The target was a DUF7508 domain-containing protein from unclassified Halobacteriales.

Target sequence: MPLSKRWRDLDRDAVGATPNRYGVVEFGTDGEVESIEVGVVRDTVKDAVAYGDHGQVRWQAAQNRDHAERLAADHRDRH

Starting antibody Fv, with heavy (HC) and light (LC) chains each numbered sequentially: VH: EVQLQQSGPVLVKPGASVKISCKASGYTFTKFSMHWVRQSNGKSLEWIGRIGTSSGWKSYKHNFKDKASLTVDKSSSTAYMELHSLTSEDSAVYYCARKPFDYWGQGTTLTVSS VL: QAVVTQESALTTSPGETVTLTCRSSTGAITDIHIVNWVQEKPDHLFTGLIAGTKIRMPGVPARFSGSLIGDKAALTITGAQTEDEAIYFCALLENSEMVFGGGTKLTVL

Predicted starting complex, target first:
Amino acid sequence: MPLSKRWRDLDRDAVGATPNRYGVVEFGTDGEVESIEVGVVRDTVKDAVAYGDHGQVRWQAAQNRDHAERLAADHRDRH
Amino acid sequence: EVQLQQSGPVLVKPGASVKISCKASGYTFTKFSMHWVRQSNGKSLEWIGRIGTSSGWKSYKHNFKDKASLTVDKSSSTAYMELHSLTSEDSAVYYCARKPFDYWGQGTTLTVSS
Amino acid sequence: QAVVTQESALTTSPGETVTLTCRSSTGAITDIHIVNWVQEKPDHLFTGLIAGTKIRMPGVPARFSGSLIGDKAALTITGAQTEDEAIYFCALLENSEMVFGGGTKLTVL
């Protein structure tokens, strides 16, 4: 299932809203998912602002890395 | 070797439109967004906008929203910037630069003269 | 709108450590600002040095480093060389727009 969270523009304000926790990060354009990443959410979003090729971002925090990986696997199977 | 090759210098009259090209080579074009920046005669750099080379998503600096139009052609690995309703204040050197500004084109000199 | 301020000029000598700074008119620069540093060599040759505030781009000499110092972003050249004579720009992502500083002309005597 895609993340239910509202899409944010991929910018400084989005970085400021991120938790410093493991999670799943979805990047997209105009509400369409383009990539799904696992990592520390803040670091992942910071890298995407610096390097990434996407307009929008949303995320789901997880309990730990293993939980984030399971969530990401589930999301990839739907896309 | 990463290269961004821009189209040549342009001389036009006020009111004209021009289209500047930026052909990329030496890397996967769709992995990096393209930025456009201008520099007016020894002045600081002004960011114009960016375009997602895979998605086509665009973002412009506020004062360039009606001045510039960004497009890409994935099949030729080329980014384009069209500039509209040109005035002498638009005379500058225009650069393409891939995210994260690590590689830049050689610049395209635009002269708008009556 | 944000104004990004840099030293207009700095002079150093080969082997010395020099630090260039970047300041935002909107407040302190923090880890969420995503700072880039770009070098312009005399023939209008632009290259990126630092992205993500402190990440050195591939092929950039190790003497270049990026950091935050107090309220400012900084580019430090440890052991400056004559070929480092150039203009250095910082760029900040401010509210979905990139804002460049005015550039610092570094002279290496």

All structures and binding effects described here were computed, and however plausible, none was measured.

## Round 1: HC 99 and LC 95

HC Lys99Gln and LC Asn95Gly together scored above the starting design and gave the new parent sequence. The starting antibody could not be placed reliably on the target, so there were no old contacts to compare. In CDR-H3, Gln99 hydrogen-bonded to the backbone of target Val49 and Ala50 and rested against Ala50 and Tyr51. In CDR-L3, Gly95 formed a main-chain hydrogen bond with the backbone of target Arg12, perhaps helped by glycine's flexibility. Either mutation could have driven the gain.

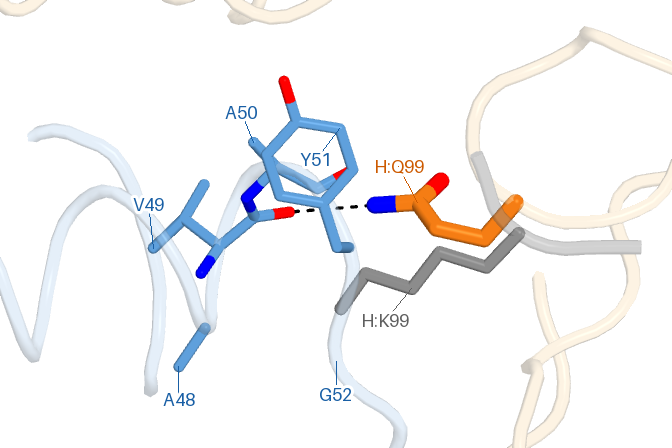
HC Lys99Gln near target Val49, Ala50 and Tyr51, with the old side chain gray, the new one orange and target residues blue. Dashes in these pictures mark polar contacts in a single prediction; the description keeps to bonds found in a majority of the models.

## Round 2: HC 100 and LC 31

HC Pro100Ile with LC Asp31Glu was predicted to be severely damaging, and both were dropped. HC Pro100 had lain against target Tyr51, while LC Asp31 only grazed target Lys46. The variant had no dependable binding mode. Proline's rigid ring may have shaped CDR-H3, although the longer acid could also have contributed.

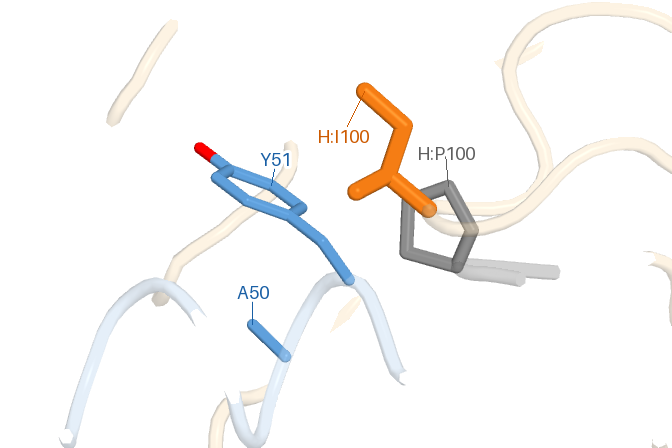
HC Pro100Ile beside target Ala50 and Tyr51.

## Round 3: LC 32

LC Ile32Thr was expected to give a stronger binder and joined the parent sequence. In CDR-L1, isoleucine had leaned on target Arg12 and Val15. Threonine kept both contacts and added a hydrogen bond to Arg12, probably because its methyl and hydroxyl groups suited this partly nonpolar, partly charged patch. Elsewhere, LC Asp31 settled against target Lys46, and HC Thr53 lost a hydrogen bond to target Asp53.

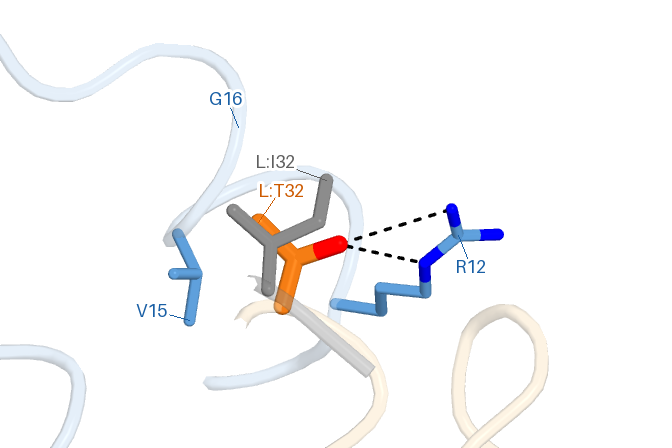
LC Ile32Thr with target Arg12, Val15 and Gly16.

## Round 4: HC 57 and LC 33

The combination of HC Trp57His and LC His33Trp scored far below the parent sequence and was discarded. HC Trp57 had covered target Thr29 and Gly55, and LC His33 had both touched and hydrogen-bonded to target Arg12. No reliable complex emerged afterward. Shrinking one ring may have cost packing, and enlarging the other may have disrupted a polar contact.

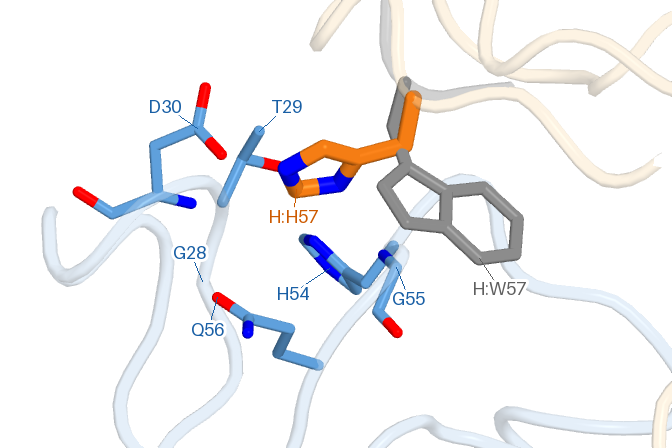
HC Trp57His, overlaid on the parent's pose, near target Thr29 and Gly55.

## Round 5: HC 30 and LC 52

With HC Thr30Arg and LC Gly52Tyr, the antibody was expected to be a much weaker binder, so the parent sequence stayed. HC Thr30 had only brushed target Asp53, as LC Gly52 had target Ala50 and Tyr51. The variant's placement was uncertain, and such faint contacts explained little, though there may have been no room for tyrosine.

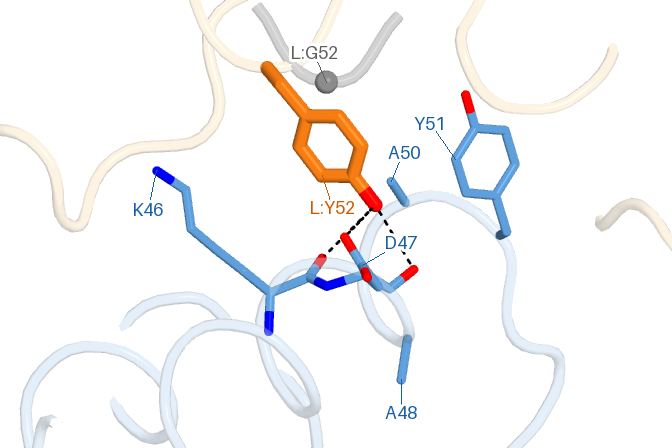
LC Gly52Tyr near target Lys46, Ala50 and Tyr51.

## Round 6: HC 33

HC Ser33Asn alone was predicted to be highly damaging and was rejected. This CDR-H1 serine had sat against target Asp53 and hydrogen-bonded to it through its own backbone. Asparagine left no trustworthy model of the complex. Since it could in principle make the same backbone bond, the contacts did not explain the loss.

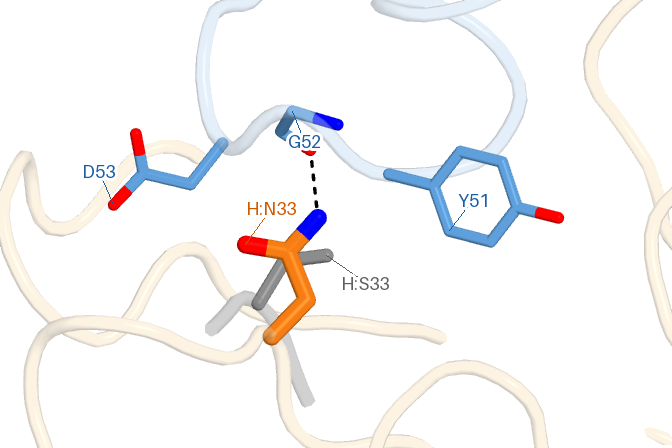
HC Ser33Asn beside target Tyr51, Gly52 and Asp53.

## Round 7: HC 33 and LC 93

HC Ser33Phe plus LC Leu93Met was predicted to be tolerated, but brought no gain and was not kept. Phenylalanine gave up serine's hydrogen bond and spread across target Gly52, Asp53 and His54, so size alone was unlikely to explain the asparagine result. Methionine retained leucine's contacts with target Asp11 and Arg12 and also reached Val49.

HC Arg50 and Gln99 gained hydrogen bonds to the target backbone, while HC Thr53 and Ser54 lost backbone bonds to target Asp53 and LC Asp31 left target Lys46. These changes may have cancelled out.

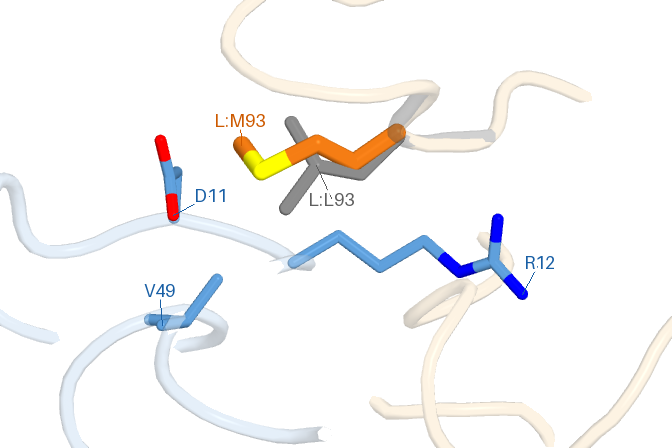
LC Leu93Met with target Asp11, Arg12 and Val49.

## Round 8: HC 57 and LC 93

HC Trp57Tyr and LC Leu93Asp jointly scored far below the parent sequence, which was retained. Tryptophan had contacted target Thr29 and Gly55, and leucine target Asp11 and Arg12, but their replacements could not be positioned with confidence. The smaller ring may have covered too little surface, or target Asp11 may have repelled the new carboxylate.

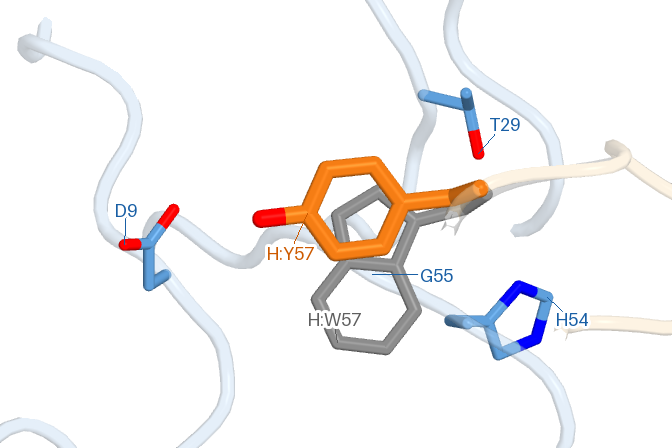
HC Trp57Tyr, overlaid on the parent's pose, near target Thr29, His54 and Gly55.

## Round 9: LC 55

LC Ile55Asn was predicted to be advantageous and was carried forward. The CDR-L2 isoleucine had scarcely reached target Tyr51, whereas asparagine hydrogen-bonded to it, and so did the backbone of LC Ala51. An amide apparently suited the tyrosine's polar side better than a hydrocarbon had.

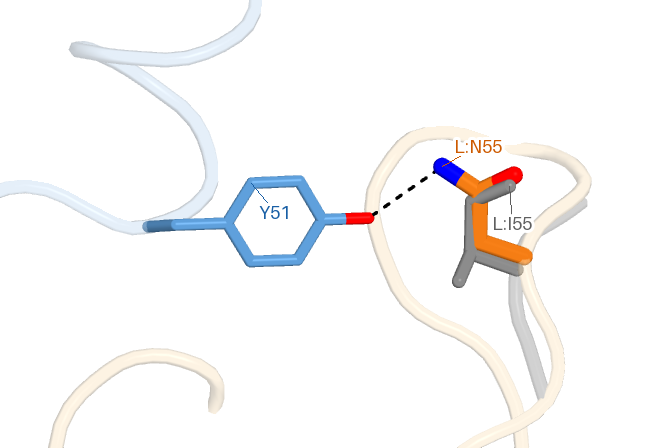
LC Ile55Asn beside target Tyr51.

## Round 10: HC 53

HC Thr53Asn scored about level with the parent sequence and was not adopted. In the parent's model, threonine had hydrogen-bonded to target Asp53 through both backbone and side chain, but asparagine hardly met that residue. A new bond from HC Arg50 to the backbone of target Gly52 may have compensated.

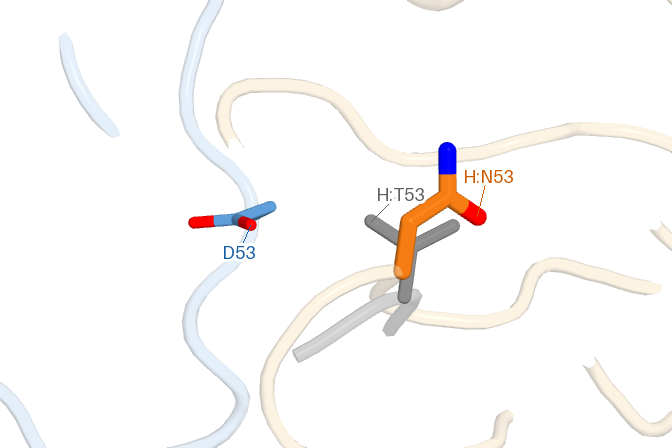
HC Thr53Asn beside target Asp53.

## Round 11: LC 34 and LC 93

Pairing LC Ile34Leu with LC Leu93Phe was expected to yield a weaker binder, and neither was kept. Like isoleucine, LC Leu34 lay against target Lys46, Val49 and Ala50. Phenylalanine still met target Arg12 but traded Asp11 for Val49. The hydrogen bond from LC Ser96 to target Asp11 gave way to simple packing, and LC Asp31 no longer rested on target Lys46. Those losses, or leucine's different branching, might have been responsible.

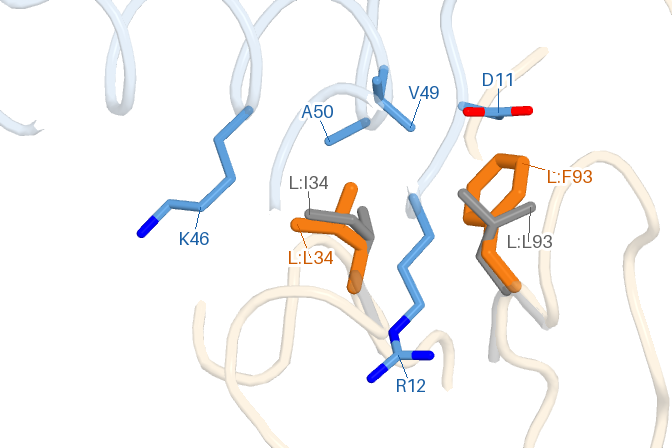
LC Ile34Leu and LC Leu93Phe among target Asp11, Arg12, Lys46, Val49 and Ala50.

## Round 12: HC 30 and LC 93

HC Thr30Glu with LC Leu93Trp was predicted to be neutral, leaving the parent sequence unchanged. Glutamate, like threonine, only skimmed target Asp53. Tryptophan contacted target Arg12 and Val49 as phenylalanine had, with the same shifts at LC Ser96 and Asp31. Their being tolerated here cast suspicion on LC Ile34Leu in the previous round, without isolating it.

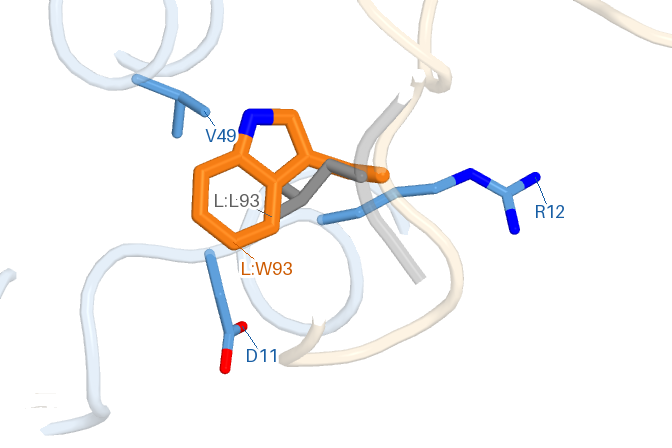
LC Leu93Trp with target Asp11, Arg12 and Val49.

## Round 13: HC 30 and HC 100

The HC Thr30Gln and HC Pro100Val variant scored far below the parent sequence and was set aside. Threonine had been marginal to target Asp53, while proline had pressed against target Tyr51, and no convincing complex remained. Both β-branched replacements for proline had now accompanied large losses, suggesting that its ring mattered, though neither was tested alone.

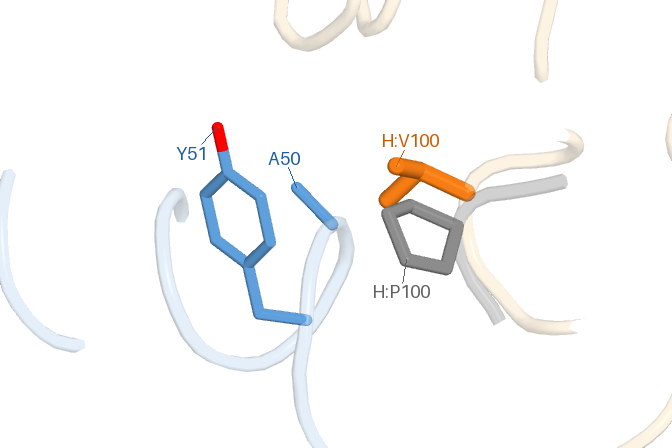
HC Pro100Val beside target Ala50 and Tyr51.

## Round 14: LC 32

LC Thr32Gln was predicted to be damaging, so threonine stayed. Glutamine still touched target Val15 but lost both the packing and the hydrogen bond with target Arg12. Polarity alone seemed insufficient, as the longer side chain probably put its amide in an unsuitable place.

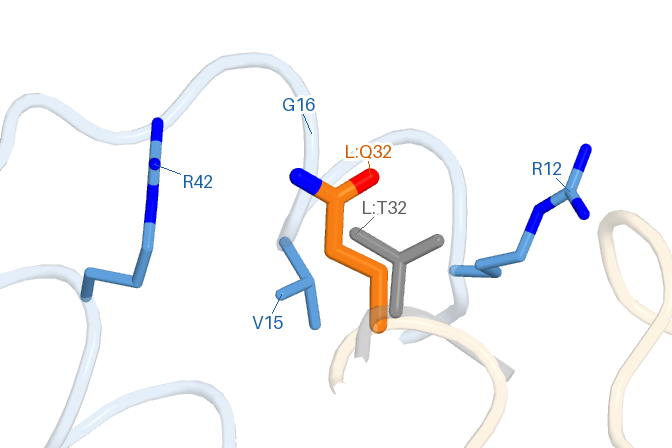
LC Thr32Gln near target Arg12, Val15 and Arg42.

## Round 15: HC 52 and HC 99

With HC Gly52Ser and HC Gln99His, the antibody was expected to be a stronger binder, and both entered the parent sequence. Glycine had made minimal contact with target Asp53, whereas serine hydrogen-bonded to its backbone and side chain. Histidine preserved glutamine's bonds to the backbone of target Val49 and Ala50, and its packing against Ala50 and Tyr51.

HC Arg50 and Ser54 gained hydrogen bonds to target Gly52 and Asp53, respectively, and HC Trp57 regained contact with target Thr29. Packing was lost between HC Ser33 and target Asp53, and between LC Ala51 and target Tyr51. The richer CDR-H2 network was a plausible cause, but the two mutations were not tested separately.

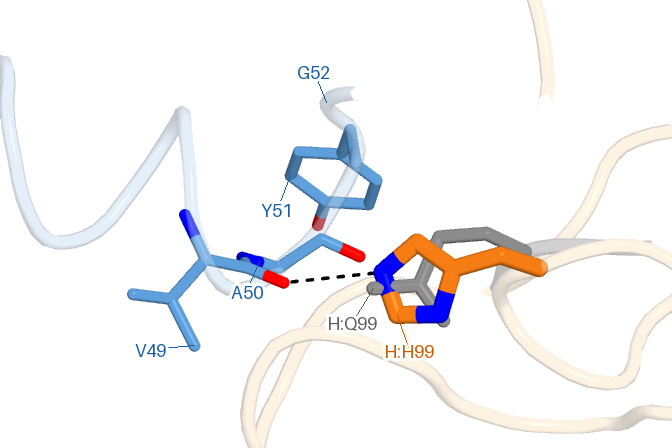
HC Gln99His with target Val49, Ala50, Tyr51 and Gly52.

## The resulting design

The best design came from round 15 and carried HC Gly52Ser and Lys99His with LC Ile32Thr, Ile55Asn and Asn95Gly. It scored far above the start, and its interface was modelled with moderate confidence.

Final sequence: VH: EVQLQQSGPVLVKPGASVKISCKASGYTFTKFSMHWVRQSNGKSLEWIGRISTSSGWKSYKHNFKDKASLTVDKSSSTAYMELHSLTSEDSAVYYCARHPFDYWGQGTTLTVSS VL: QAVVTQESALTTSPGETVTLTCRSSTGAITDTHIVNWVQEKPDHLFTGLIAGTKNRMPGVPARFSGSLIGDKAALTITGAQTEDEAIYFCALLEGSEMVFGGGTKLTVL

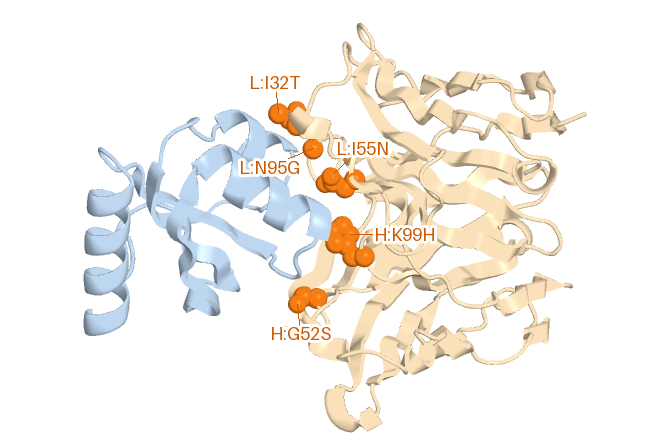
The final complex, with the target pale blue, the antibody pale orange and side chains differing from the start as orange spheres.

## What the target wanted

The predictions favored well-placed hydrogen bonds around three target patches. Target Asp53 suited small hydroxyl-bearing residues at HC 33 and 52 to 54, with HC Trp57 covering nearby target Thr29 and Gly55. The target helix from Lys46 to Tyr51 suited a hydrogen-bond donor, histidine or glutamine, at HC 99, along with HC Pro100, an amide at LC 55, nonpolar LC Ile34 and a salt bridge from LC Asp31. Target Arg12 was held by LC Thr32, His33, acidic Glu94 and the Gly95 backbone, beside a hydrophobic residue of variable size at LC 93.

The clearest changes to avoid, each predicted to be damaging alone, were asparagine at HC 33 and glutamine at LC 32. Paired mutations argued more tentatively against replacing HC Pro100, HC Trp57, LC His33 or LC Ile34, adding bulk at LC 52, or placing an acid at LC 93.